The starting design is a 67-residue minibinder whose two helices lie across a sheet of strands and its adjoining loops on YigI, a medium/long-chain acyl-CoA thioesterase from Pseudomonadota. All structures and binding outcomes described here are computed, not measured.

Target sequence: MRQSRHSDSLKFEPSDPNFARRVREAFAGHAMLASLGVEFCRIEPGFCELQLPYREDISQNHGYFNGGAIATLADVSGGFAGWSLLPEGMWIVTVEYKTNIVAPGRGERLIGRGRVVRAGRSLTTTEIEILAVENGRETLCATALQTLMAVQAQPLKGTP

Starting design: MTPEERYQQALRQFRSEHENYRDKISALLRGLDDGKTSEAEIARLAQLLSDAAVAMDAAAVVLIAES

Here is the predicted structure of the unmutated complex.
């Protein structure tokens, strides 16, 4: 049997068996995501999918998603993917990410899919794809590669 | 080539450069995490990453133009 799911040759094990509940609670408390209208789709160890329905009040004047909304979706989907692997009491901060927006963010929604590429001792690399969905068709809108650092938490809601 | 063929070619090139850049990040971070990688090897890995970033950005520009 070949690995045939999303073709990732690495399987991650969560350090915290409650990782999914922890991520959903952080998502629910995240004021910026709520303001943008981001919706939670899926969390697995090292993987997070979010979506962002189109709304005129978060668009550019030309009916496209703003580049900042694209970047926010990328940052958080990668961040939750990375954080899903950490033990309770740790959180994760973004060190940097590089985003290439390669097509207009147009359509009824964006999908952000973040996944861990490598989890090191303190630094984690994630990759993110942002897909624009127009008339039910998905096309690549942006990619990102992100470096995250594990830190000892002060309890702050809505992190990463 | 047709417009669709040009787009698909540009997309394949961009995805290839994205994968290369991803591999260079992983290699550099492994070297830094290892604690045993020489300064000369870290510098070489960092240069490869820089070159990969330039190539990926160039491919992105082409892909945007064909989108």
């Amino acid at each position: 049997m070949r690995q045939s799911r999303h073709s990732d040759s690495l399987k991650f094990e969560p350090s915290d068996p409650n990782f999914a509940r922890r991520v959903r609670e952080a998502f629910a408390g995240h004021a910026m995501l709520a303001s943008l209208g981001v919706e939670f789709c899926r969390i697995e160890p090292g993987f997070c999918e979010l979506q962002l329905p189109y709304r005129e009040d978060i668009s550019q004047n030309h009916g496209y998603f703003n580049g900042g909304a694209i970047a926010t979706l990328a940052d958080v989907s990668g961040g939750f993917a990375g954080w899903s692997l950490l033990p309770e009491g740790m959180w994760i901060v973004t060190v940097e990410y590089k985003t290439n927006i390669v097509a207009p963010g147009r359509g009824e929604r964006l999908i952000g899919r973040g996944r861990v590429v490598r989890a090191g001792r303190s630094l984690t690399t994630t990759e993110i794809e942002i897909l624009a969905v127009e008339n039910g068709r998905e096309t690549l809108c942006a990619t990102a590669l992100q470096t995250l650092m594990a830190v000892q938490a002060q309890p702050l809601k809505g992190t990463p | 080539m047709t417009p669709e063929e040009r787009y698909q070619q540009a997309l394949r090139q961009f995805r290839s450069e994205h994968e290369n850049y991803r591999d260079k990040i992983s290699a550099l971070l492994r070297g830094l995490d290892d604690g045993k990688t020489s300064e000369a090897e870290i510098a070489r890995l960092a240069q490869l990453l820089s070159d990969a970033a330039v190539a990926m950005d160039a491919a992105a520009v082409v892909l945007i133009a064909e989108s």

On the binder's first helix, Phe14 rests against target Asn100, Val102, Leu140 and Thr143, while binder His18, Tyr21, Arg22 and Ile25 gather around target Leu145. Binder Arg15 and Arg22 form salt bridges with target Glu129 and Glu127, respectively, and binder Arg30 lies against target Arg118. On the second helix, Met56, Asp57 and Ala60 cover target Lys98 and Asn100. The binder's Leu63, Ile64 and Ser67 meet the target loop that begins at Val102.

Each candidate carries one or two swaps and is compared with the parent, the best design up to that point.

## Candidate 1: Ser67 to Tyr

Swapping the binder's last residue, Ser67, to Tyr leaves predicted binding about the same. Serine touches target Ala103 and hydrogen bonds to the backbone of Val102. Tyrosine keeps the Ala103 contact, reaches target Pro104 and bonds to Arg106 instead. The trade appears even, and the starting design remains the parent.

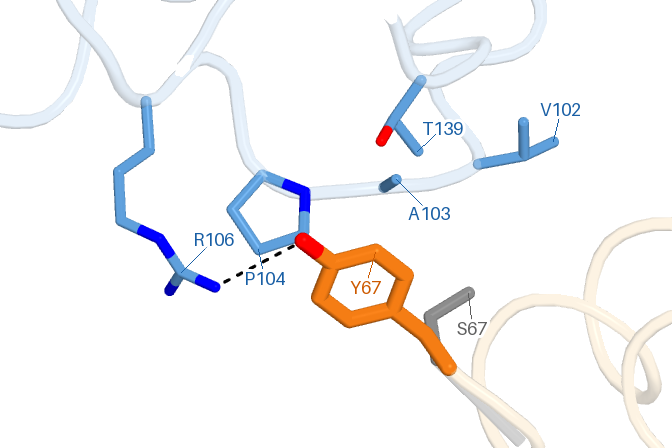
Binder Ser67 (gray) to Tyr (orange), with target Val102, Ala103, Pro104 and Arg106 in blue. Each close-up shows one of several predicted models, with close polar atoms joined by dashes; the text follows the consensus of the predictions, so the two can differ.

## Candidate 2: Arg22 to Phe and Ala60 to Leu

With Arg22 changed to Phe and Ala60 to Leu, the binder is predicted to bind worse. In the parent, Arg22 pairs with target Glu127 and Ala60 sits against target Asn100. The candidate cannot be placed reliably, so its contacts are unknown. Losing the salt bridge or crowding Asn100 could each be responsible, and neither swap is kept.

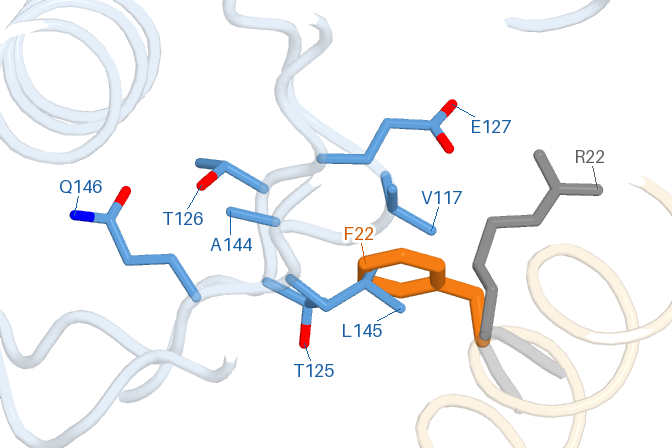
Binder Arg22 to Phe, overlaid on the parent's pose, near target Val117, Glu127 and Leu145.

## Candidate 3: Val54 to Thr

Changing Val54 to Thr makes little difference to the modelled interaction. Neither side chain holds a lasting contact with the target from this spot on the second helix, so the added hydroxyl presumably has nothing to offer the interface. The parent keeps valine.

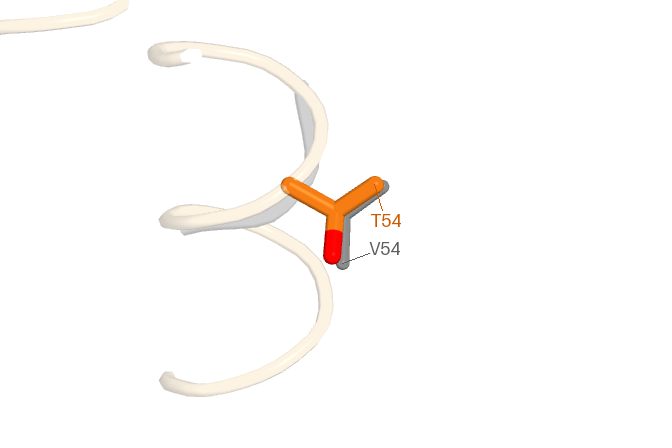
Binder Val54 to Thr, with no target residue near enough to show.

## Candidate 4: Ile64 to Tyr

When Ile64 becomes Tyr, the modelled interaction gets much stronger. Near the end of the second helix, isoleucine touches only target Val102, whereas tyrosine lies along Ile101, Val102, Ala103 and Pro104. The longer side chain probably helps by covering more of this nonpolar stretch.

Elsewhere, binder Phe14 leaves target Leu140, binder Ile25 leaves target Leu145, and binder Ser67 loses its hydrogen bond. The gain evidently outweighs these losses, and this candidate becomes the parent.

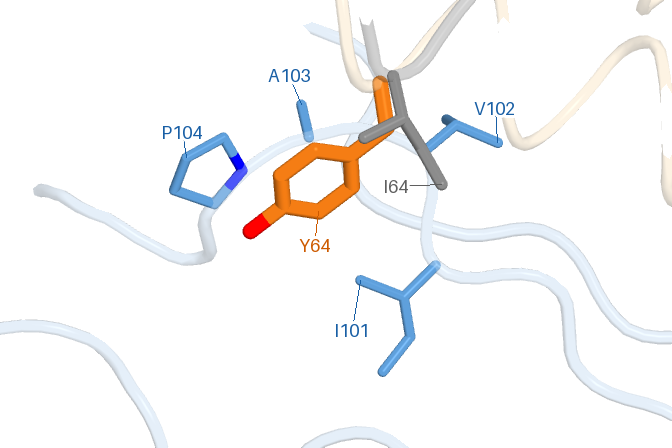
Binder Ile64 to Tyr beside target Ile101, Val102, Ala103 and Pro104.

## Candidate 5: Ser26 to Glu

The Ser26 to Glu candidate is predicted to bind about as well as the parent. Serine, on the first helix, only grazes target Val117, Arg118 and Thr125. Glutamate forms a salt bridge with Arg118 and a hydrogen bond with Thr125. Such bonds may only repay the cost of stripping water from a charged group. The swap is not carried forward.

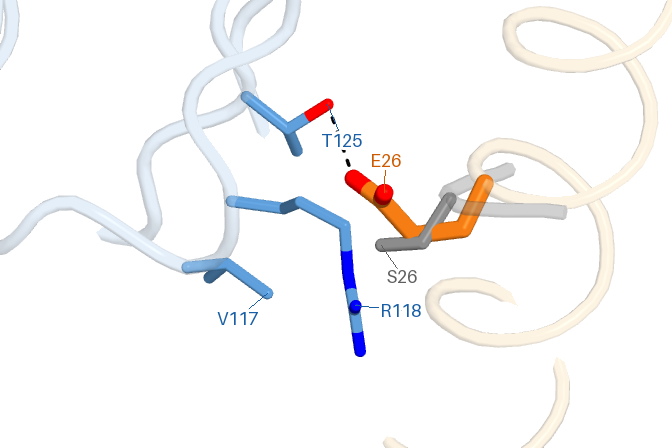
Binder Ser26 to Glu among target Val117, Arg118 and Thr125.

## Candidate 6: Arg30 to Asp

Swapping Arg30 to Asp gives a design that is predicted to bind better. The arginine on the first helix holds a positive charge next to target Arg118, which is also positive. Aspartate stays in contact and forms a salt bridge, so the likely cause is repulsion turned into attraction. Binder Leu29 also comes to rest on target Leu123. Asp30 joins Tyr64 in the parent.

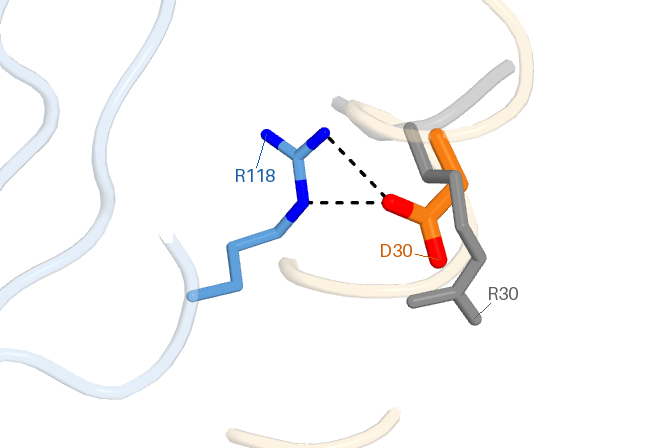
Binder Arg30 to Asp next to target Arg118.

## Candidate 7: Arg22 to Glu

The modelled interaction gets weaker on changing Arg22 to Glu. Both side chains lie against target Val117 and Leu145, but glutamate replaces the salt bridge to target Glu127 with a meeting of negative charges. Binder Leu29 also loses touch with target Leu123. A new salt bridge to target Arg5 apparently fails to compensate, and the parent keeps Arg22.

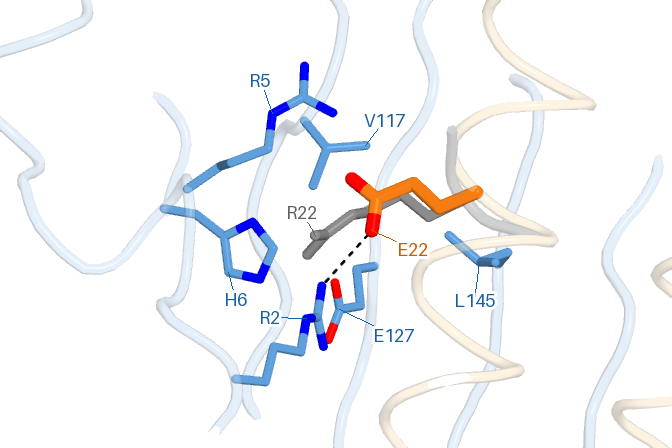
Binder Arg22 to Glu with target Arg5, Val117, Glu127 and Leu145.

## Candidate 8: Tyr64 to Phe

Predicted binding holds steady when Tyr64 is changed to Phe. The ring covers the same target stretch, Ile101 to Pro104, and far away binder Asp33 gains a backbone hydrogen bond to target Arg121. Since phenylalanine is tyrosine without the hydroxyl, that group seems to contribute little. Tyr64 stays.

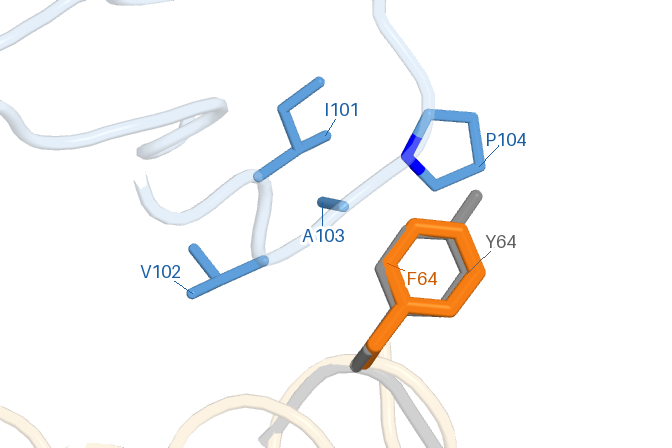
Binder Tyr64 to Phe along target Ile101 to Pro104.

## Candidate 9: His18 to Leu

Swapping His18 to Leu leaves the modelled interaction essentially unchanged. Leucine keeps the contacts with target Thr143 and Leu145 but cannot hydrogen bond to target Glu127 as histidine does. Binder Arg15 also parts from target Glu129, and binder Met56 from target Lys98. Filling the space may matter more here than making the bond. The parent retains His18.

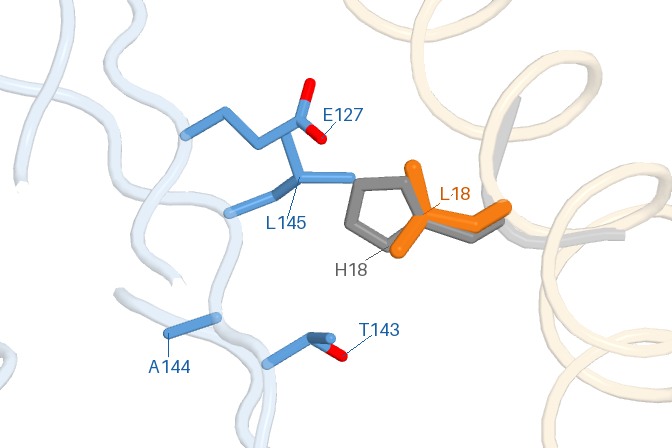
Binder His18 to Leu near target Glu127, Thr143 and Leu145.

## Candidate 10: Ser26 to Lys

With Ser26 changed to Lys, the design is predicted to bind neither better nor worse. Lysine leans on target Arg118, which serine only brushes, and binder Ile25 regains target Leu145. The added contact may be offset by bringing positive charges together. Neither charge has helped at this position, and the parent is unchanged.

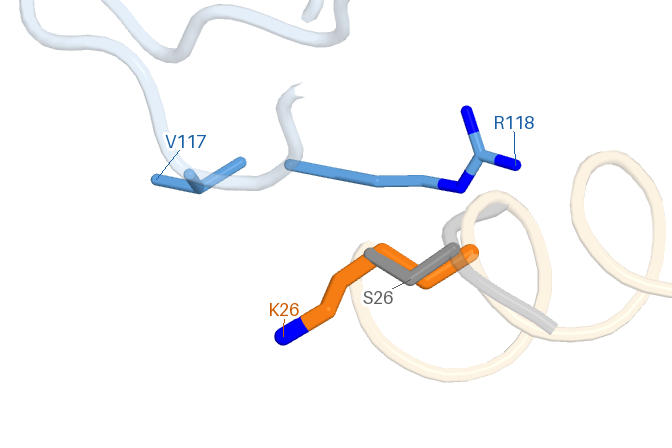
Binder Ser26 to Lys beside target Val117 and Arg118.

## Candidate 11: Arg15 to Leu and Arg22 to Lys

Together, Arg15 to Leu and Arg22 to Lys make the modelled interaction stronger. Binder Leu15 gives up the salt bridge to target Glu129 and only skims target Leu140. Binder Lys22 preserves arginine's contacts with target Val117 and Leu145 and its salt bridge to Glu127, and now also nestles against that glutamate.

Meanwhile, binder Glu19 comes near the like-charged target Glu127, and binder Leu29 slips off target Leu123. These mixed changes do not clearly explain the gain, and neither swap can be credited alone. Both pass into the parent.

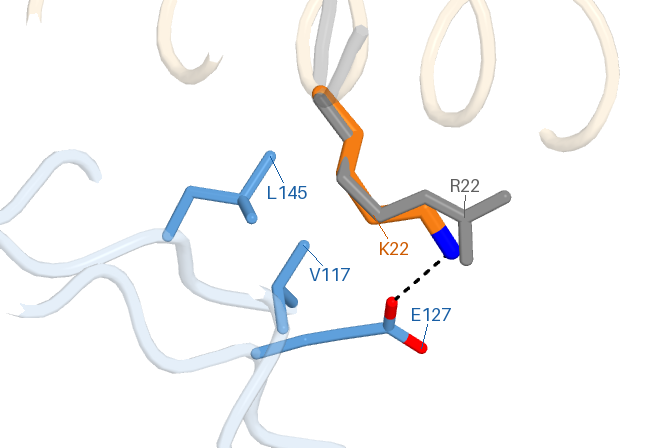
Binder Arg22 to Lys with target Val117, Glu127 and Leu145.

## Candidate 12: Leu29 to Asn

The Leu29 to Asn candidate is predicted to bind better. Late in the first helix, leucine rests on target Thr147. Asparagine hydrogen bonds to both target Thr125 and Thr147 while touching Leu123. Its amide can donate and accept hydrogen bonds, which probably suits the threonine hydroxyls better than a hydrocarbon does. Asn29 is carried forward.

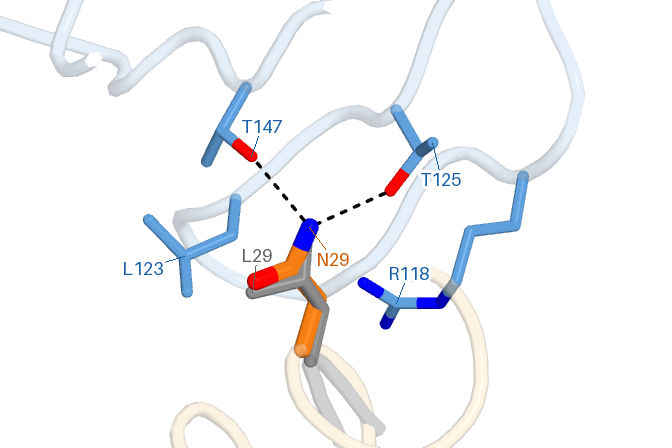
Binder Leu29 to Asn among target Leu123, Thr125 and Thr147.

## Candidate 13: Glu4 to Val

Changing Glu4 to Val has no appreciable effect on predicted binding. The position lies at the start of the first helix, where neither residue keeps hold of the target, so removing the charge probably costs the interface nothing. The swap is set aside.

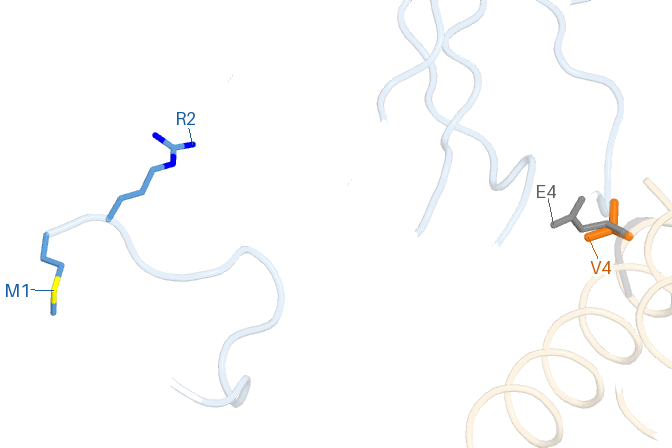
Binder Glu4 to Val with target Met1 and Arg2.

## Candidate 14: Asp33 to Phe and Met56 to His

The modelled interaction gets far weaker with Asp33 changed to Phe and Met56 to His. In the parent, Asp33 tucks against target Gly120 to Leu123, hydrogen bonding to the backbone of Arg121, Ser122 and Leu123 and to the Ser122 side chain. Phenylalanine still touches Ser122 and Leu123 but makes none of these bonds.

Binder His56 trades methionine's packing against target Lys98 for hydrogen bonds to Lys98 and Asn100. Binder Asn29 also loses its bond to target Thr125, and binder Lys22 its packing against target Glu127. Loss of the Asp33 network is the likeliest cause, though the swaps are not tested separately. Both are dropped.

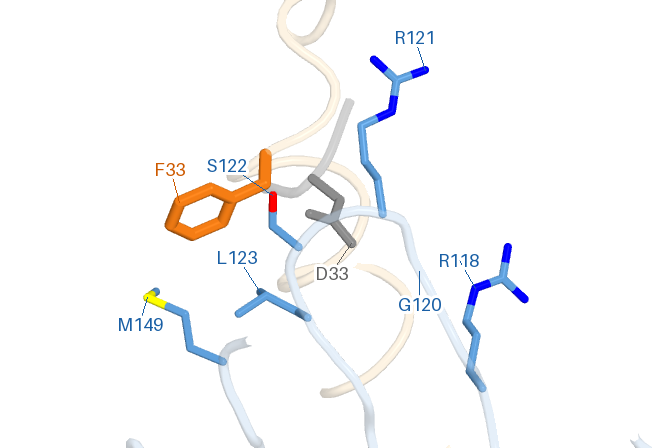
Binder Asp33 to Phe beside target Gly120, Arg121, Ser122 and Leu123.

## Candidate 15: Glu4 to Arg

Swapping Glu4 to Arg leaves predicted binding where it was. Arginine, like glutamate, finds no stable partner on the target, and elsewhere binder Met56 loses contact with target Lys98. Negative, neutral and positive side chains all fare alike, suggesting that position 4 lies outside the working interface. Glu4 remains.

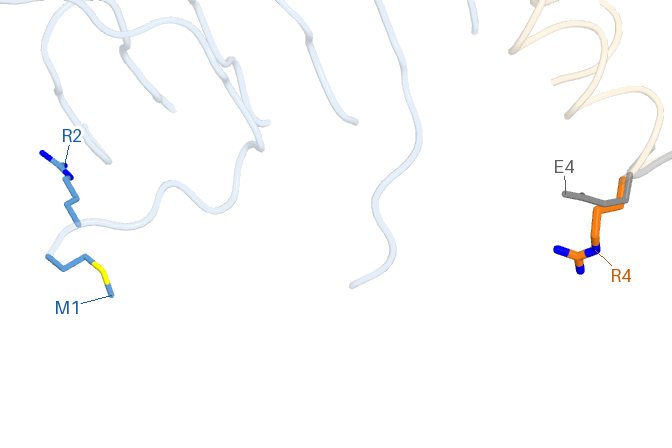
Binder Glu4 to Arg with target Met1 and Arg2.

## Candidate 16: Tyr21 to Trp and Asn29 to Phe

A candidate combining Tyr21 to Trp with Asn29 to Phe is predicted to bind much worse. Tryptophan meets target Lys98 and Leu145, as tyrosine does. Phenylalanine presses against target Arg118, Leu123 and Thr147 and bonds to Arg118 through its backbone, but asparagine's bonds to the threonines are gone.

Binder Asp33 also loses its contacts with target Gly120 and Arg121 in part. The bulky ring at position 29 may disturb both polar sites, although a cost from Trp21 cannot be excluded. Neither swap is kept.

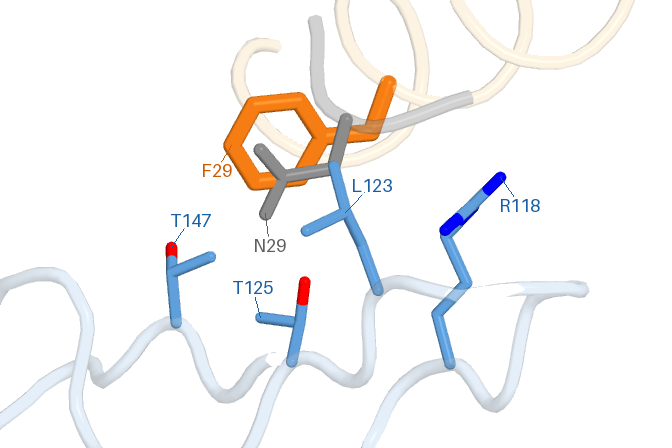
Binder Asn29 to Phe among target Arg118, Leu123, Thr125 and Thr147.

## Candidate 17: Leu11 to Val and Leu63 to Phe

Changing Leu11 to Val and Leu63 to Phe makes the modelled interaction much weaker. In the parent, Leu11 lightly brushes target Leu140 and Leu63 sits on target Val102. No dependable arrangement emerges for the candidate, so contacts cannot explain the result. A ring at position 63 might crowd the target loop, but this is conjecture. The parent keeps both leucines.

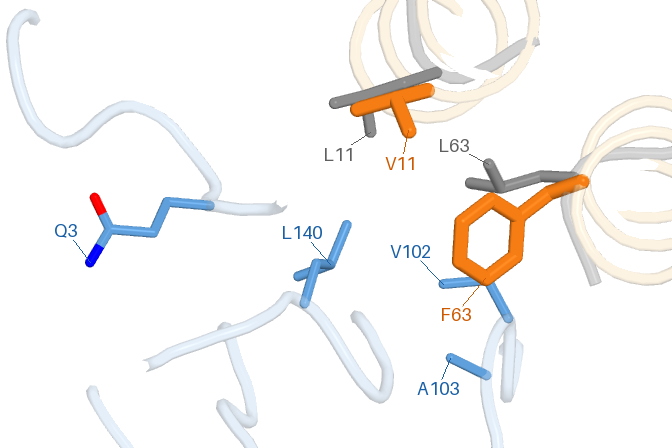
Binder Leu63 to Phe and Leu11 to Val, overlaid on the parent's pose, with target Val102, Ala103 and Leu140.

## Candidate 18: Tyr64 to Arg

The Tyr64 to Arg candidate is predicted to bind on a par with the parent. Tyrosine spans target Ile101 to Pro104 and shares a backbone hydrogen bond with Val102. Arginine lies along Val102 and Ala103 and bonds to the Ile101 backbone, while binder Ser67 recovers its bond to target Val102.

A ring therefore seems optional. Tyrosine, phenylalanine and arginine all reach Ile101 and Ala103, which isoleucine does not, so reach may be what counts. Tyr64 is retained.

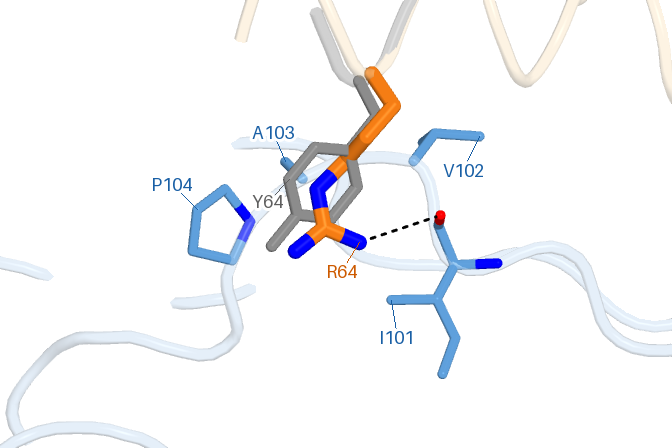
Binder Tyr64 to Arg along target Ile101 to Pro104.

## Candidate 19: Ser26 to Ile

With Ser26 swapped to Ile, the modelled interaction gets stronger. Isoleucine settles against target Val117, Arg118 and Thr125, which serine hardly reaches, although binder His18 loses target Leu145 and binder Asp33 loses target Gly120. Glutamate and lysine bring no gain in earlier parents, so the benefit probably comes from branched, nonpolar bulk rather than size alone. Ile26 is kept.

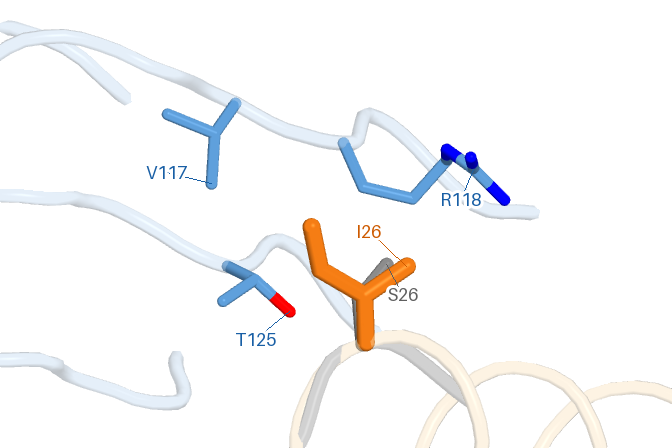
Binder Ser26 to Ile among target Val117, Arg118 and Thr125.

## The resulting design and what the target favors

Candidate 19 is the best of the series. It carries Leu15, Lys22, Ile26, Asn29, Asp30 and Tyr64, has a confidently modelled interface, and is predicted to bind far better than the starting design.

Final design: MTPEERYQQALRQFLSEHENYKDKIIALNDGLDDGKTSEAEIARLAQLLSDAAVAMDAAAVVLYAES

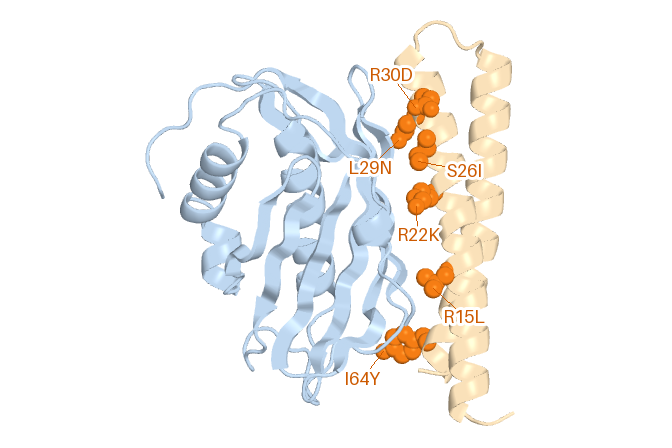
The final complex, with the target in pale blue, the binder in pale orange and side chains that differ from the start as orange spheres.

At one end of the interface, the predictions favor a long or aromatic side chain at binder position 64, reaching along target Ile101 to Ala103. Along the first helix they favor matched charges: positive at position 22, facing target Glu127, and negative at position 30, facing target Arg118. Between these, they prefer a branched nonpolar residue at position 26 and a small amide at position 29, where it can bond to target Thr125 and Thr147.

Asp33 appears to anchor the binder's other end on target Arg121 to Leu123, though it is tested only in a paired swap. Binder Phe14, Tyr21 and Leu63 supply packing, and Asp57 pairs with target Lys98, but their separate contributions are untested. Binder positions 4, 18, 54 and 67 tolerate the swaps tried.

The predictions argue against placing like charges at binder positions 22 and 30 opposite their target partners. Less certainly, since each comes with a second swap, they also disfavor phenylalanine at positions 22, 29, 33 and 63, especially where a ring would displace a well-matched polar group.